# Fitting a minibinder to a hookworm cystatin

The binder covers a surface made mostly of β-strands on a cystatin domain-containing protein from the hookworm Necator americanus. Arginines and lysines crowd these strands and the adjoining loops, interspersed with acidic, polar and hydrophobic side chains.

Target sequence: MPGVLAYEEEPDPDYMDIAWRAVDAVNENVDDGDNLMVPIEIRRGKTYEIRGSTSFVLHALYGESGCKKGDANTINAANCPLVEDGQRALYEVDLRVRERDNSERFKVKKIRDVIPGETI

Starting minibinder, 84 residues: VETEAERLAREDQDFDDFWDYVYDKASKSYKKYLKAKGGSAAYWLAEELSQEQQSEAMQQFIYKFLASTDDDEDYEKFLAEKRQ

Predicted complex (target, then binder):
Amino acid sequence: MPGVLAYEEEPDPDYMDIAWRAVDAVNENVDDGDNLMVPIEIRRGKTYEIRGSTSFVLHALYGESGCKKGDANTINAANCPLVEDGQRALYEVDLRVRERDNSERFKVKKIRDVIPGETI
Amino acid sequence: VETEAERLAREDQDFDDFWDYVYDKASKSYKKYLKAKGGSAAYWLAEELSQEQQSEAMQQFIYKFLASTDDDEDYEKFLAEKRQ
Repeated sequence: MPGVLAYEEEPDPDYMDIAWRAVDAVNENVDDGDNLMVPIEIRRGKTYEIRGSTSFVLHALYGESGCKKGDANTINAANCPLVEDGQRALYEVDLRVRERDNSERFKVKKIRDVIPGETI
Repeated sequence: VETEAERLAREDQDFDDFWDYVYDKASKSYKKYLKAKGGSAAYWLAEELSQEQQSEAMQQFIYKFLASTDDDEDYEKFLAEKRQ
């Protein structure tokens, strides 16, 4: 019986991790409500290496969670469950990482609001 | 007299400001591209692009533009204008 085939691929960027790290930047663009918007799903992700930097550009669905802005809770999926019928919106998240010092800079832009339960 | 820490912070800010400047130039170039295709509304309608696809098309154009424009002269010119 042949053994298990070991197959290594170059790992894709962890776009969901990037979306979680972008939570503060996304929520600076949300004017109302006390609840944090947190990532639900990555729709698209692309990586560009340019001008001594790597840019990760993704479309991510964010949703209203049970976590409050300014709360001491650790911000993650386990601690911040989504609110049923809460706000949903699709965001473009651009993370630039400078190769010289690994410094990070987020740019975020709302693409559109999403109706809860809408098929995307 | 500017300290080394102050100089490094200024230089990092200048680099980030320049990146935003070139990104803005790329965005303006995208608008010219759309105008040549009959305007953004005509292009989007003809291509049946969703808002998500419009965002993606713009980003792809911008990053291609950024890859094609890496000129130290533009940076020095930008710095000179910023100081005025």

The binder meets this surface mainly through helices 1 and 3. Each trial mutates the reference, meaning the best binder so far, and is compared with it. All structures here are models, and every verdict on binding is computed from the modeled interface rather than measured.

## Trial 1

Problem. Y23N alters helix 1, where Tyr23 only grazes the target, while E52L, Q59K and Y63L alter helix 3. There Glu52 pairs with target Arg112, Gln59 hydrogen-bonds to target Glu92, and Tyr63 lies across target Tyr48, Ile50, Ser55 and Val57. Explain whether this variant gains or loses predicted affinity.

Solution. It loses a great deal of predicted affinity, and no reliable bound arrangement emerges. Disturbing several helix 3 contacts at once is a plausible cause, but no single mutation can be blamed.

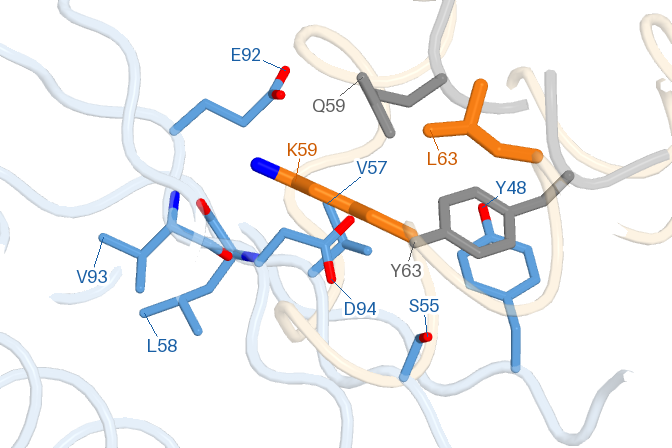
Y63L and Q59K laid onto the reference pose near target Tyr48, Val57 and Glu92, with old side chains gray, new ones orange and target residues blue. Dashes in these pictures mark polar contacts in a single prediction; the description keeps to bonds found in a majority of the models.

## Trial 2

Problem. Binder Gln60, in helix 3, brushes target Lys46 and Tyr48. Does Q60E strengthen the binder's predicted hold?

Solution. Yes, predicted binding strengthens, and Q60E joins the reference. Glu60 forms salt bridges with target Arg44 and Lys46, while the bridge to target Arg51 passes from binder Asp70 to Asp72. Glutamate probably helps by offering these basic neighbors a negative charge with little change in shape.

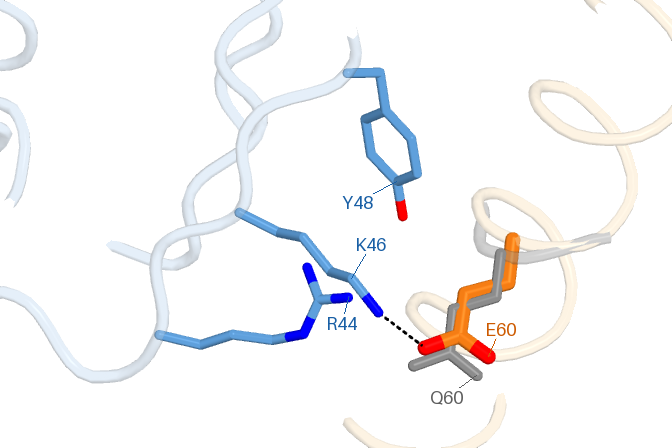
Q60E with target Arg44, Lys46 and Tyr48.

## Trial 3

Problem. Assume D20R is introduced in helix 1, where Asp20 forms salt bridges with target Arg105 and Lys107. Is binding predicted to drop?

Solution. Yes, it is predicted to drop sharply, and the binder cannot be placed with confidence. Reversing the charge likely turns attraction into repulsion.

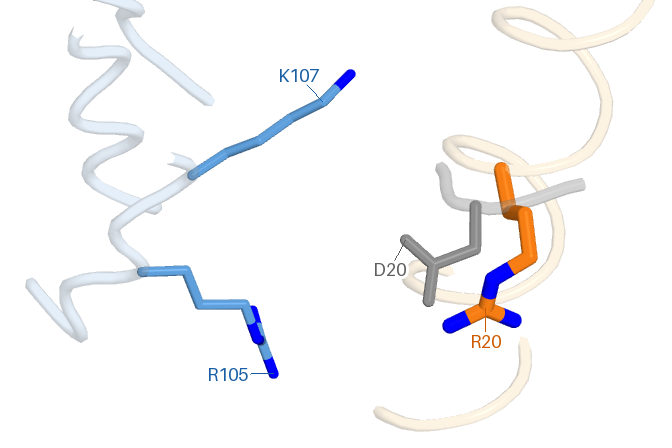
D20R with target Arg105 and Lys107.

## Trial 4

Problem. Binder Glu52, in helix 3, rests on target Leu90 and pairs with target Arg112. Would E52Y make predicted binding worse or better?

Solution. Much worse, the prediction says. Tyr52 packs against target Arg43, His59 and Leu90, but the salt bridge disappears. So do the hydrogen bonds from binder Gln51 to the target Ile111 backbone and from binder Ser55 to target His59 and Glu92. The bulky ring seems to unsettle the surrounding polar network.

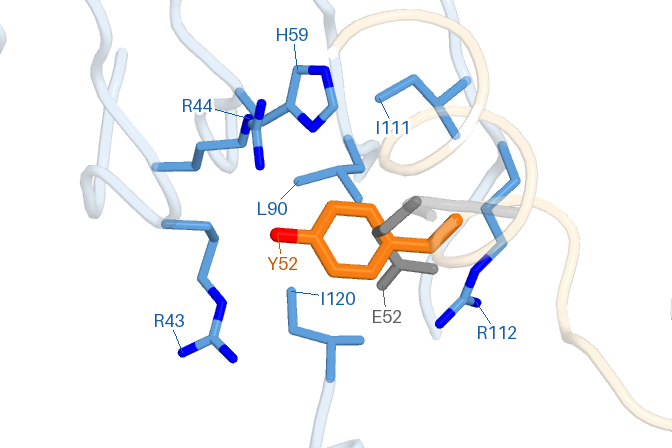
E52Y with target Arg43, His59, Leu90 and Arg112.

## Trial 5

Problem. Y23K in helix 1 accompanies E52L, E56R and Y63H in helix 3. Tyr23 skims target Asp94 and Lys107, the glutamates pair with target Arg112 and Arg44, and Tyr63 covers the patch around target Val57. Explain whether predicted affinity rises or falls.

Solution. Predicted affinity falls steeply, leaving no dependable model of the complex. Removing acids and adding positive charges probably suits this basic surface poorly, though the individual effects cannot be separated.

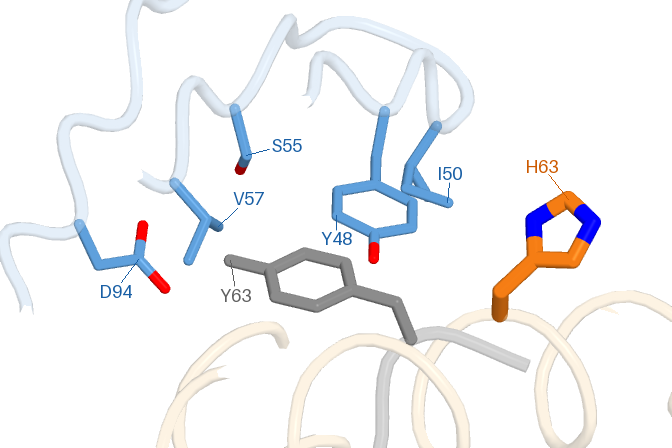
Y63H laid onto the reference pose, with target Tyr48, Ile50, Ser55, Val57 and Asp94.

## Trial 6

Problem. Binder Tyr23 makes only glancing contact with target Asp94 and Lys107. Does Y23V alone strengthen modeled binding?

Solution. No, modeled binding weakens. Val23 makes no lasting contact with the target. The contacts explain little here, although the ring's reach may matter, and β-branched valine is generally less comfortable in a helix.

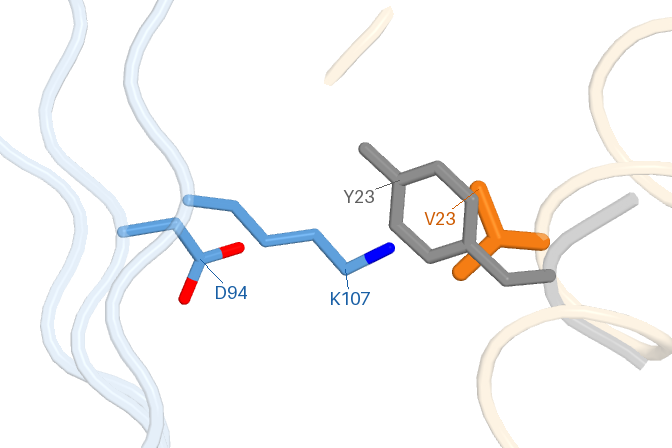
Y23V with target Asp94 and Lys107.

## Trial 7

Problem. Assume Q51R is introduced in helix 3, where Gln51 hydrogen-bonds to the backbone of target Ile111 and leans on target Arg112. Is binding predicted to drop?

Solution. Yes, a large drop is predicted. Arg51 of the binder still touches target Arg112 but loses the backbone bond, while binder Gln59 gains a hydrogen bond to target His59. Setting one positive side chain against another is a likely cost.

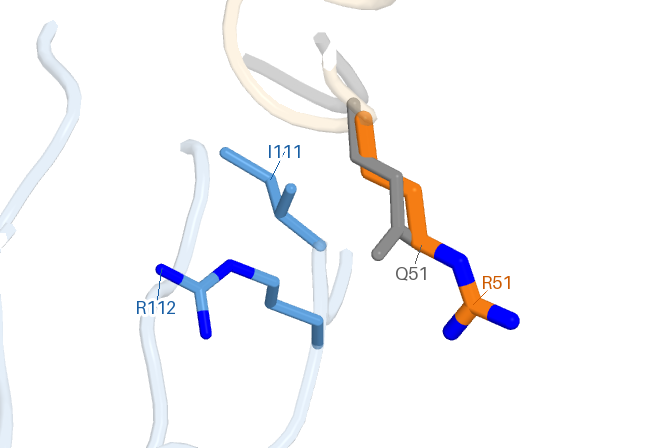
Q51R with target Ile111 and Arg112.

## Trial 8

Problem. Binder Leu8, early in helix 1, scarcely reaches target Arg100. Would L8Q make predicted binding worse or better?

Solution. Predicted binding is better, and L8Q is carried forward. Gln8 settles against target Arg100. Elsewhere, binder Phe15 meets target Gly52, binder Asp20 pairs with target Arg96, and the binder's Leu66 backbone hydrogen-bonds to target Arg51. A polar amide may suit this charged loop better than leucine does.

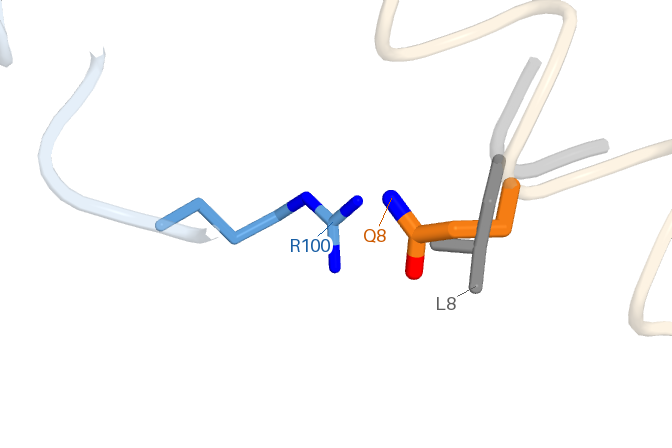
L8Q with target Arg100.

## Trial 9

Problem. E48N in helix 2 and M58R in helix 3 replace residues with no persistent target contact. Explain whether the variant gains or loses predicted affinity.

Solution. It gains predicted affinity, and both mutations enter the reference. Arg58 forms a salt bridge with target Glu92 despite the nearby positive charge of target Lys109, and binder Asp16 now leans on target Arg105. Asn48 stays out of contact. The new bridge is the likeliest explanation, but neither mutation is tested alone.

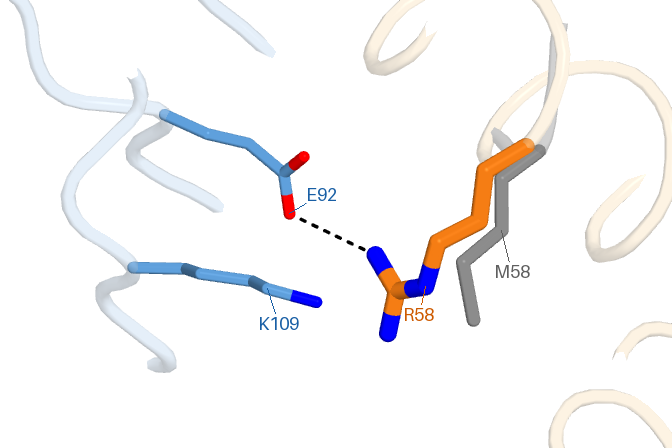
M58R with target Glu92 and Lys109.

## Trial 10

Problem. Binder Asp12, in helix 1, forms salt bridges with target Arg98 and Arg100, close to target Asp101. Does D12E strengthen the predicted hold?

Solution. No, predicted binding becomes far weaker. Glu12 keeps a backbone hydrogen bond to target Arg98 and remains near the like-charged Asp101, but the bridges vanish. Binder Gln8, Phe15 and Trp19 also lose contacts. The extra methylene apparently carries the charge out of position.

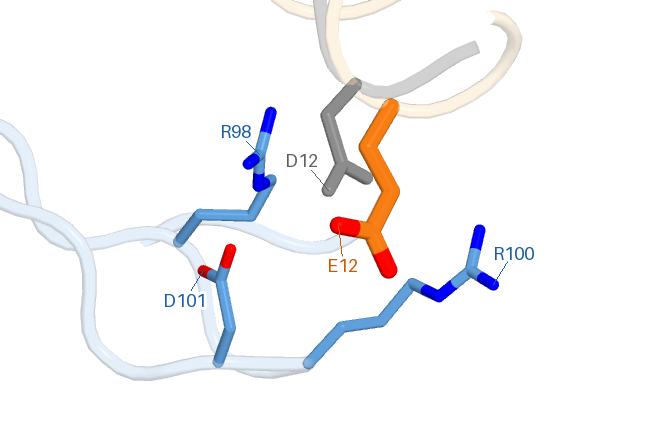
D12E with target Arg98, Arg100 and Asp101.

## Trial 11

Problem. Assume F15Y and W19Y are introduced in helix 1, with K37N and D70V in loops. Phe15 touches target Arg51, Gly52 and Arg98, while Trp19 contacts target Arg51 and Arg96. Asp70 grazes target Arg51, and Lys37 has no regular partner. Is binding predicted to drop?

Solution. No, it is predicted to rise, and all four mutations are kept. Tyr15 hydrogen-bonds to target Ser53 and the target Arg51 backbone. Tyr19 hydrogen-bonds to target Ser55, and both it and Val70 pack against target Ile50. Binder Asp72 regains its bridge to target Arg51, while binder Asp16 and Thr69 give up contacts. The added hydroxyls and nonpolar packing plausibly help, but credit belongs to the set.

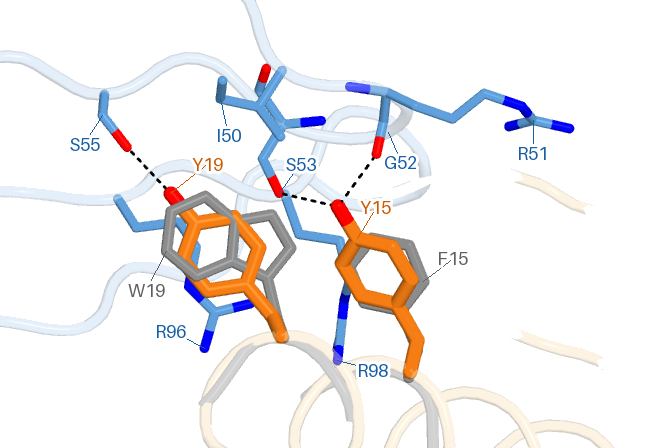
F15Y and W19Y with target Ile50, Arg51, Ser53, Ser55, Arg96 and Arg98.

## Trial 12

Problem. Binder Asp20 pairs with target Arg105, and binder Gln59 rests on target Val57. Would D20E with Q59T make predicted binding worse or better?

Solution. Neither; predicted binding is about the same, and the reference stands. Glu20 pairs with target Lys107 instead. Thr59 packs against target Tyr48 and Val57 and hydrogen-bonds to target Glu92, which loses its bridge to binder Arg58. These exchanges may roughly cancel.

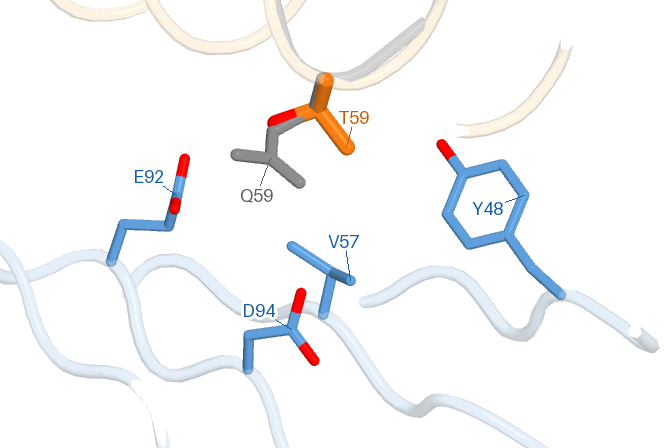
Q59T with target Tyr48, Val57, Glu92 and Asp94.

## Trial 13

Problem. K28A changes a helix 1 residue outside the interface. Y63F removes the hydroxyl that hydrogen-bonds to target Ser55 and Asp94. Explain whether the pair gains or loses predicted affinity.

Solution. Neither; predicted affinity is roughly conserved, and the pair is not adopted. Phe63 loses those bonds but still covers target Tyr48, Ile50, Ser55 and Val57. Unless K28A masks a loss, the ring appears to matter more than its hydroxyl.

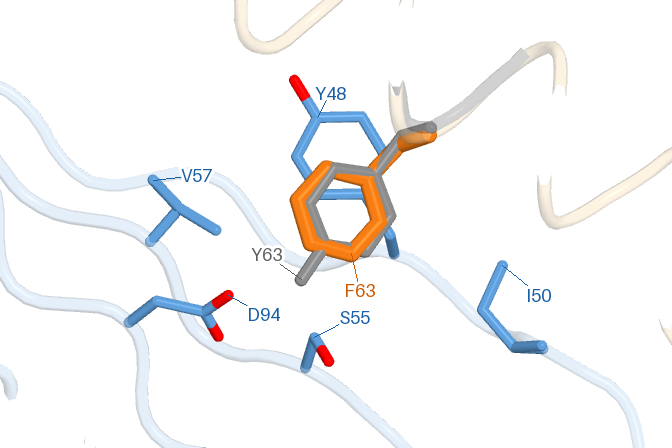
Y63F with target Tyr48, Ile50, Ser55, Val57 and Asp94.

## Trial 14

Problem. D12H replaces the binder aspartate that bridges target Arg98 and Arg100. Does it strengthen modeled binding?

Solution. No, modeled binding gets weaker. His12 touches and hydrogen-bonds to target Arg100 but forms no salt bridge, and binder Gln8 and Tyr15 lose contacts. Together with D12E, this suggests that the site needs both a negative charge and a short side chain.

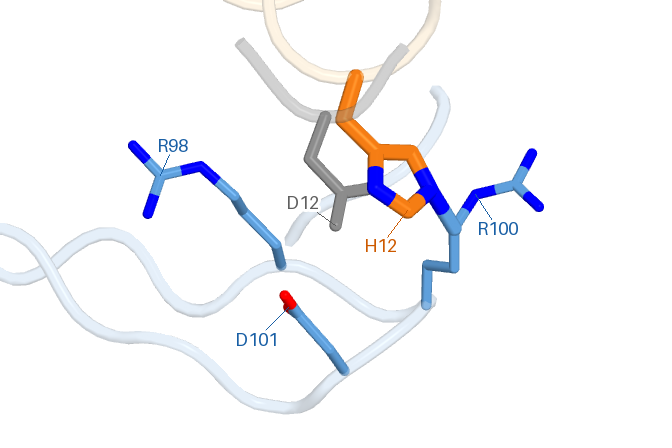
D12H with target Arg98, Arg100 and Asp101.

## Trial 15

Problem. Assume E56I is introduced in helix 3, where Glu56 lies against target Arg44 and His59 and forms a salt bridge with that arginine. Is binding predicted to drop?

Solution. No, it is predicted to stay about level, and the reference is unchanged. Ile56 preserves the packing without the bridge, so a negative charge seems dispensable here.

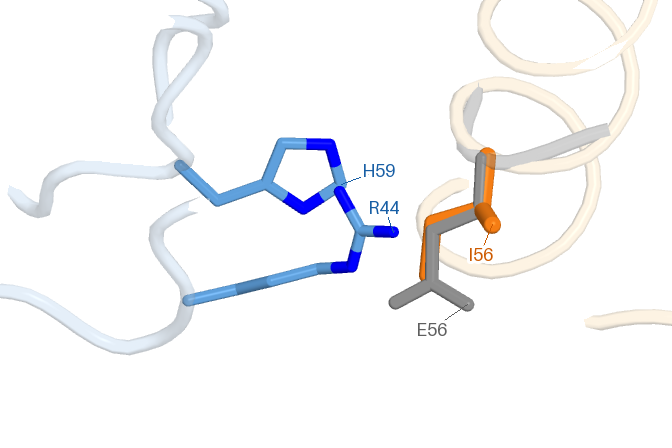
E56I with target Arg44 and His59.

## Trial 16

Problem. Binder Asp71 sits in the loop after helix 3, with no stable target contact. Would D71T make predicted binding worse or better?

Solution. Neither; the prediction hardly moves, and Asp71 stays. Thr71 also lacks a target partner, which probably explains the indifference.

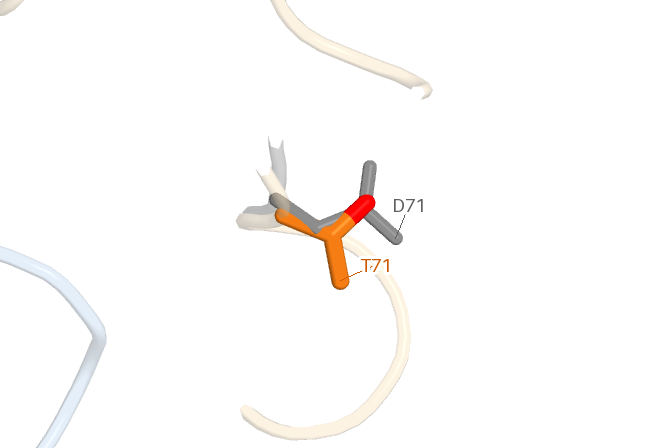
D71T, with no target residue near enough to be drawn.

## Trial 17

Problem. Q59P changes the helix 3 glutamine that rests on target Val57. Explain whether the variant gains or loses predicted affinity.

Solution. It loses heavily in predicted affinity, and its placement on the target is uncertain. Threonine is tolerated here alongside D20E, so the likely trouble is the backbone: proline lacks an amide hydrogen and tends to kink helices.

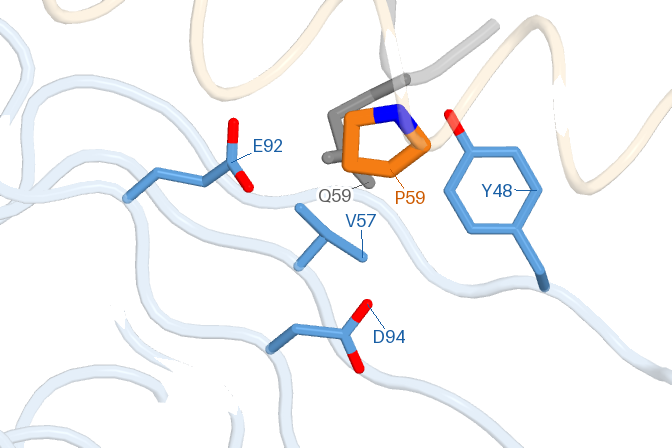
Q59P laid onto the reference pose, with target Tyr48, Val57, Glu92 and Asp94.

## Trial 18

Problem. Binder Gln51 bonds to the target Ile111 backbone and touches target Arg112. Does Q51D strengthen the predicted hold?

Solution. No, predicted binding stays roughly where it is, and Gln51 remains. Asp51 touches target Arg112 without the backbone bond, and binder Glu52 gains a bridge to target Arg43. Since Q51R loses the same bond and fares far worse, its charge or bulk is the more probable culprit.

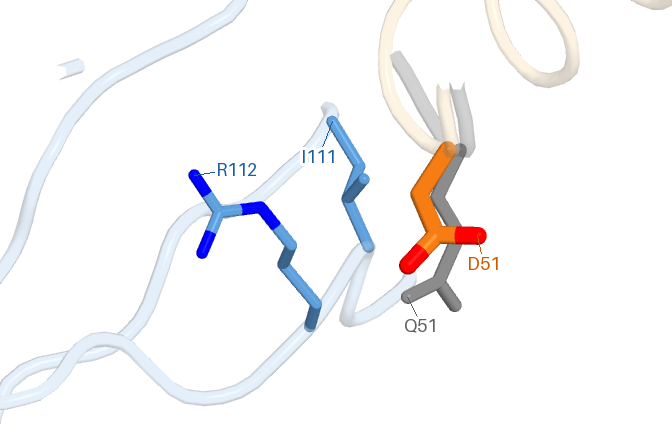
Q51D with target Ile111 and Arg112.

## What this target wants from a binder

The best design is the one from Trial 11, carrying L8Q, F15Y, W19Y, K37N, E48N, M58R, Q60E and D70V. It is predicted to bind far better than the start, and its interface is modeled with confidence.

Final sequence: VETEAERQAREDQDYDDFYDYVYDKASKSYKKYLKANGGSAAYWLAENLSQEQQSEARQEFIYKFLASTVDDEDYEKFLAEKRQ

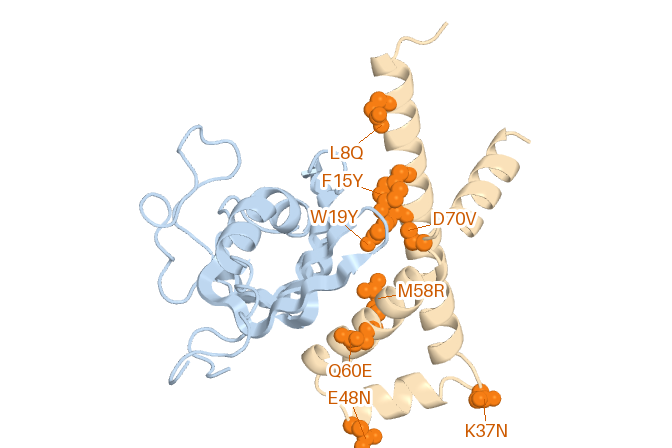
The whole final complex, with the target pale blue, the binder pale orange and side chains that differ from the start as orange spheres.

Along binder helix 1, the predictions favor acids facing the target's basic side chains: specifically aspartate at 12 for target Arg98 and Arg100, and an acid at 20 for target Arg105 or Lys107. Binder Asp16 adds further bridges, though it is never varied. Glutamine is preferred to leucine at 8, and tyrosine to valine at 23. Tyrosines at 15 and 19, with valine at loop position 70, belong to a favored set that engages the target from Ile50 to Ser55.

Along helix 3, the predictions favor glutamates at 52 and 60, facing target Arg112 and Lys46. They probably also favor arginine at 58 beside target Glu92 and an aromatic ring at 63 over target Tyr48, Ile50 and Val57. Position 56 accepts isoleucine, and 51 accepts aspartate. They argue against arginine at 20 or 51, tyrosine at 52, proline within helix 3, and even a seemingly conservative lengthening of binder Asp12.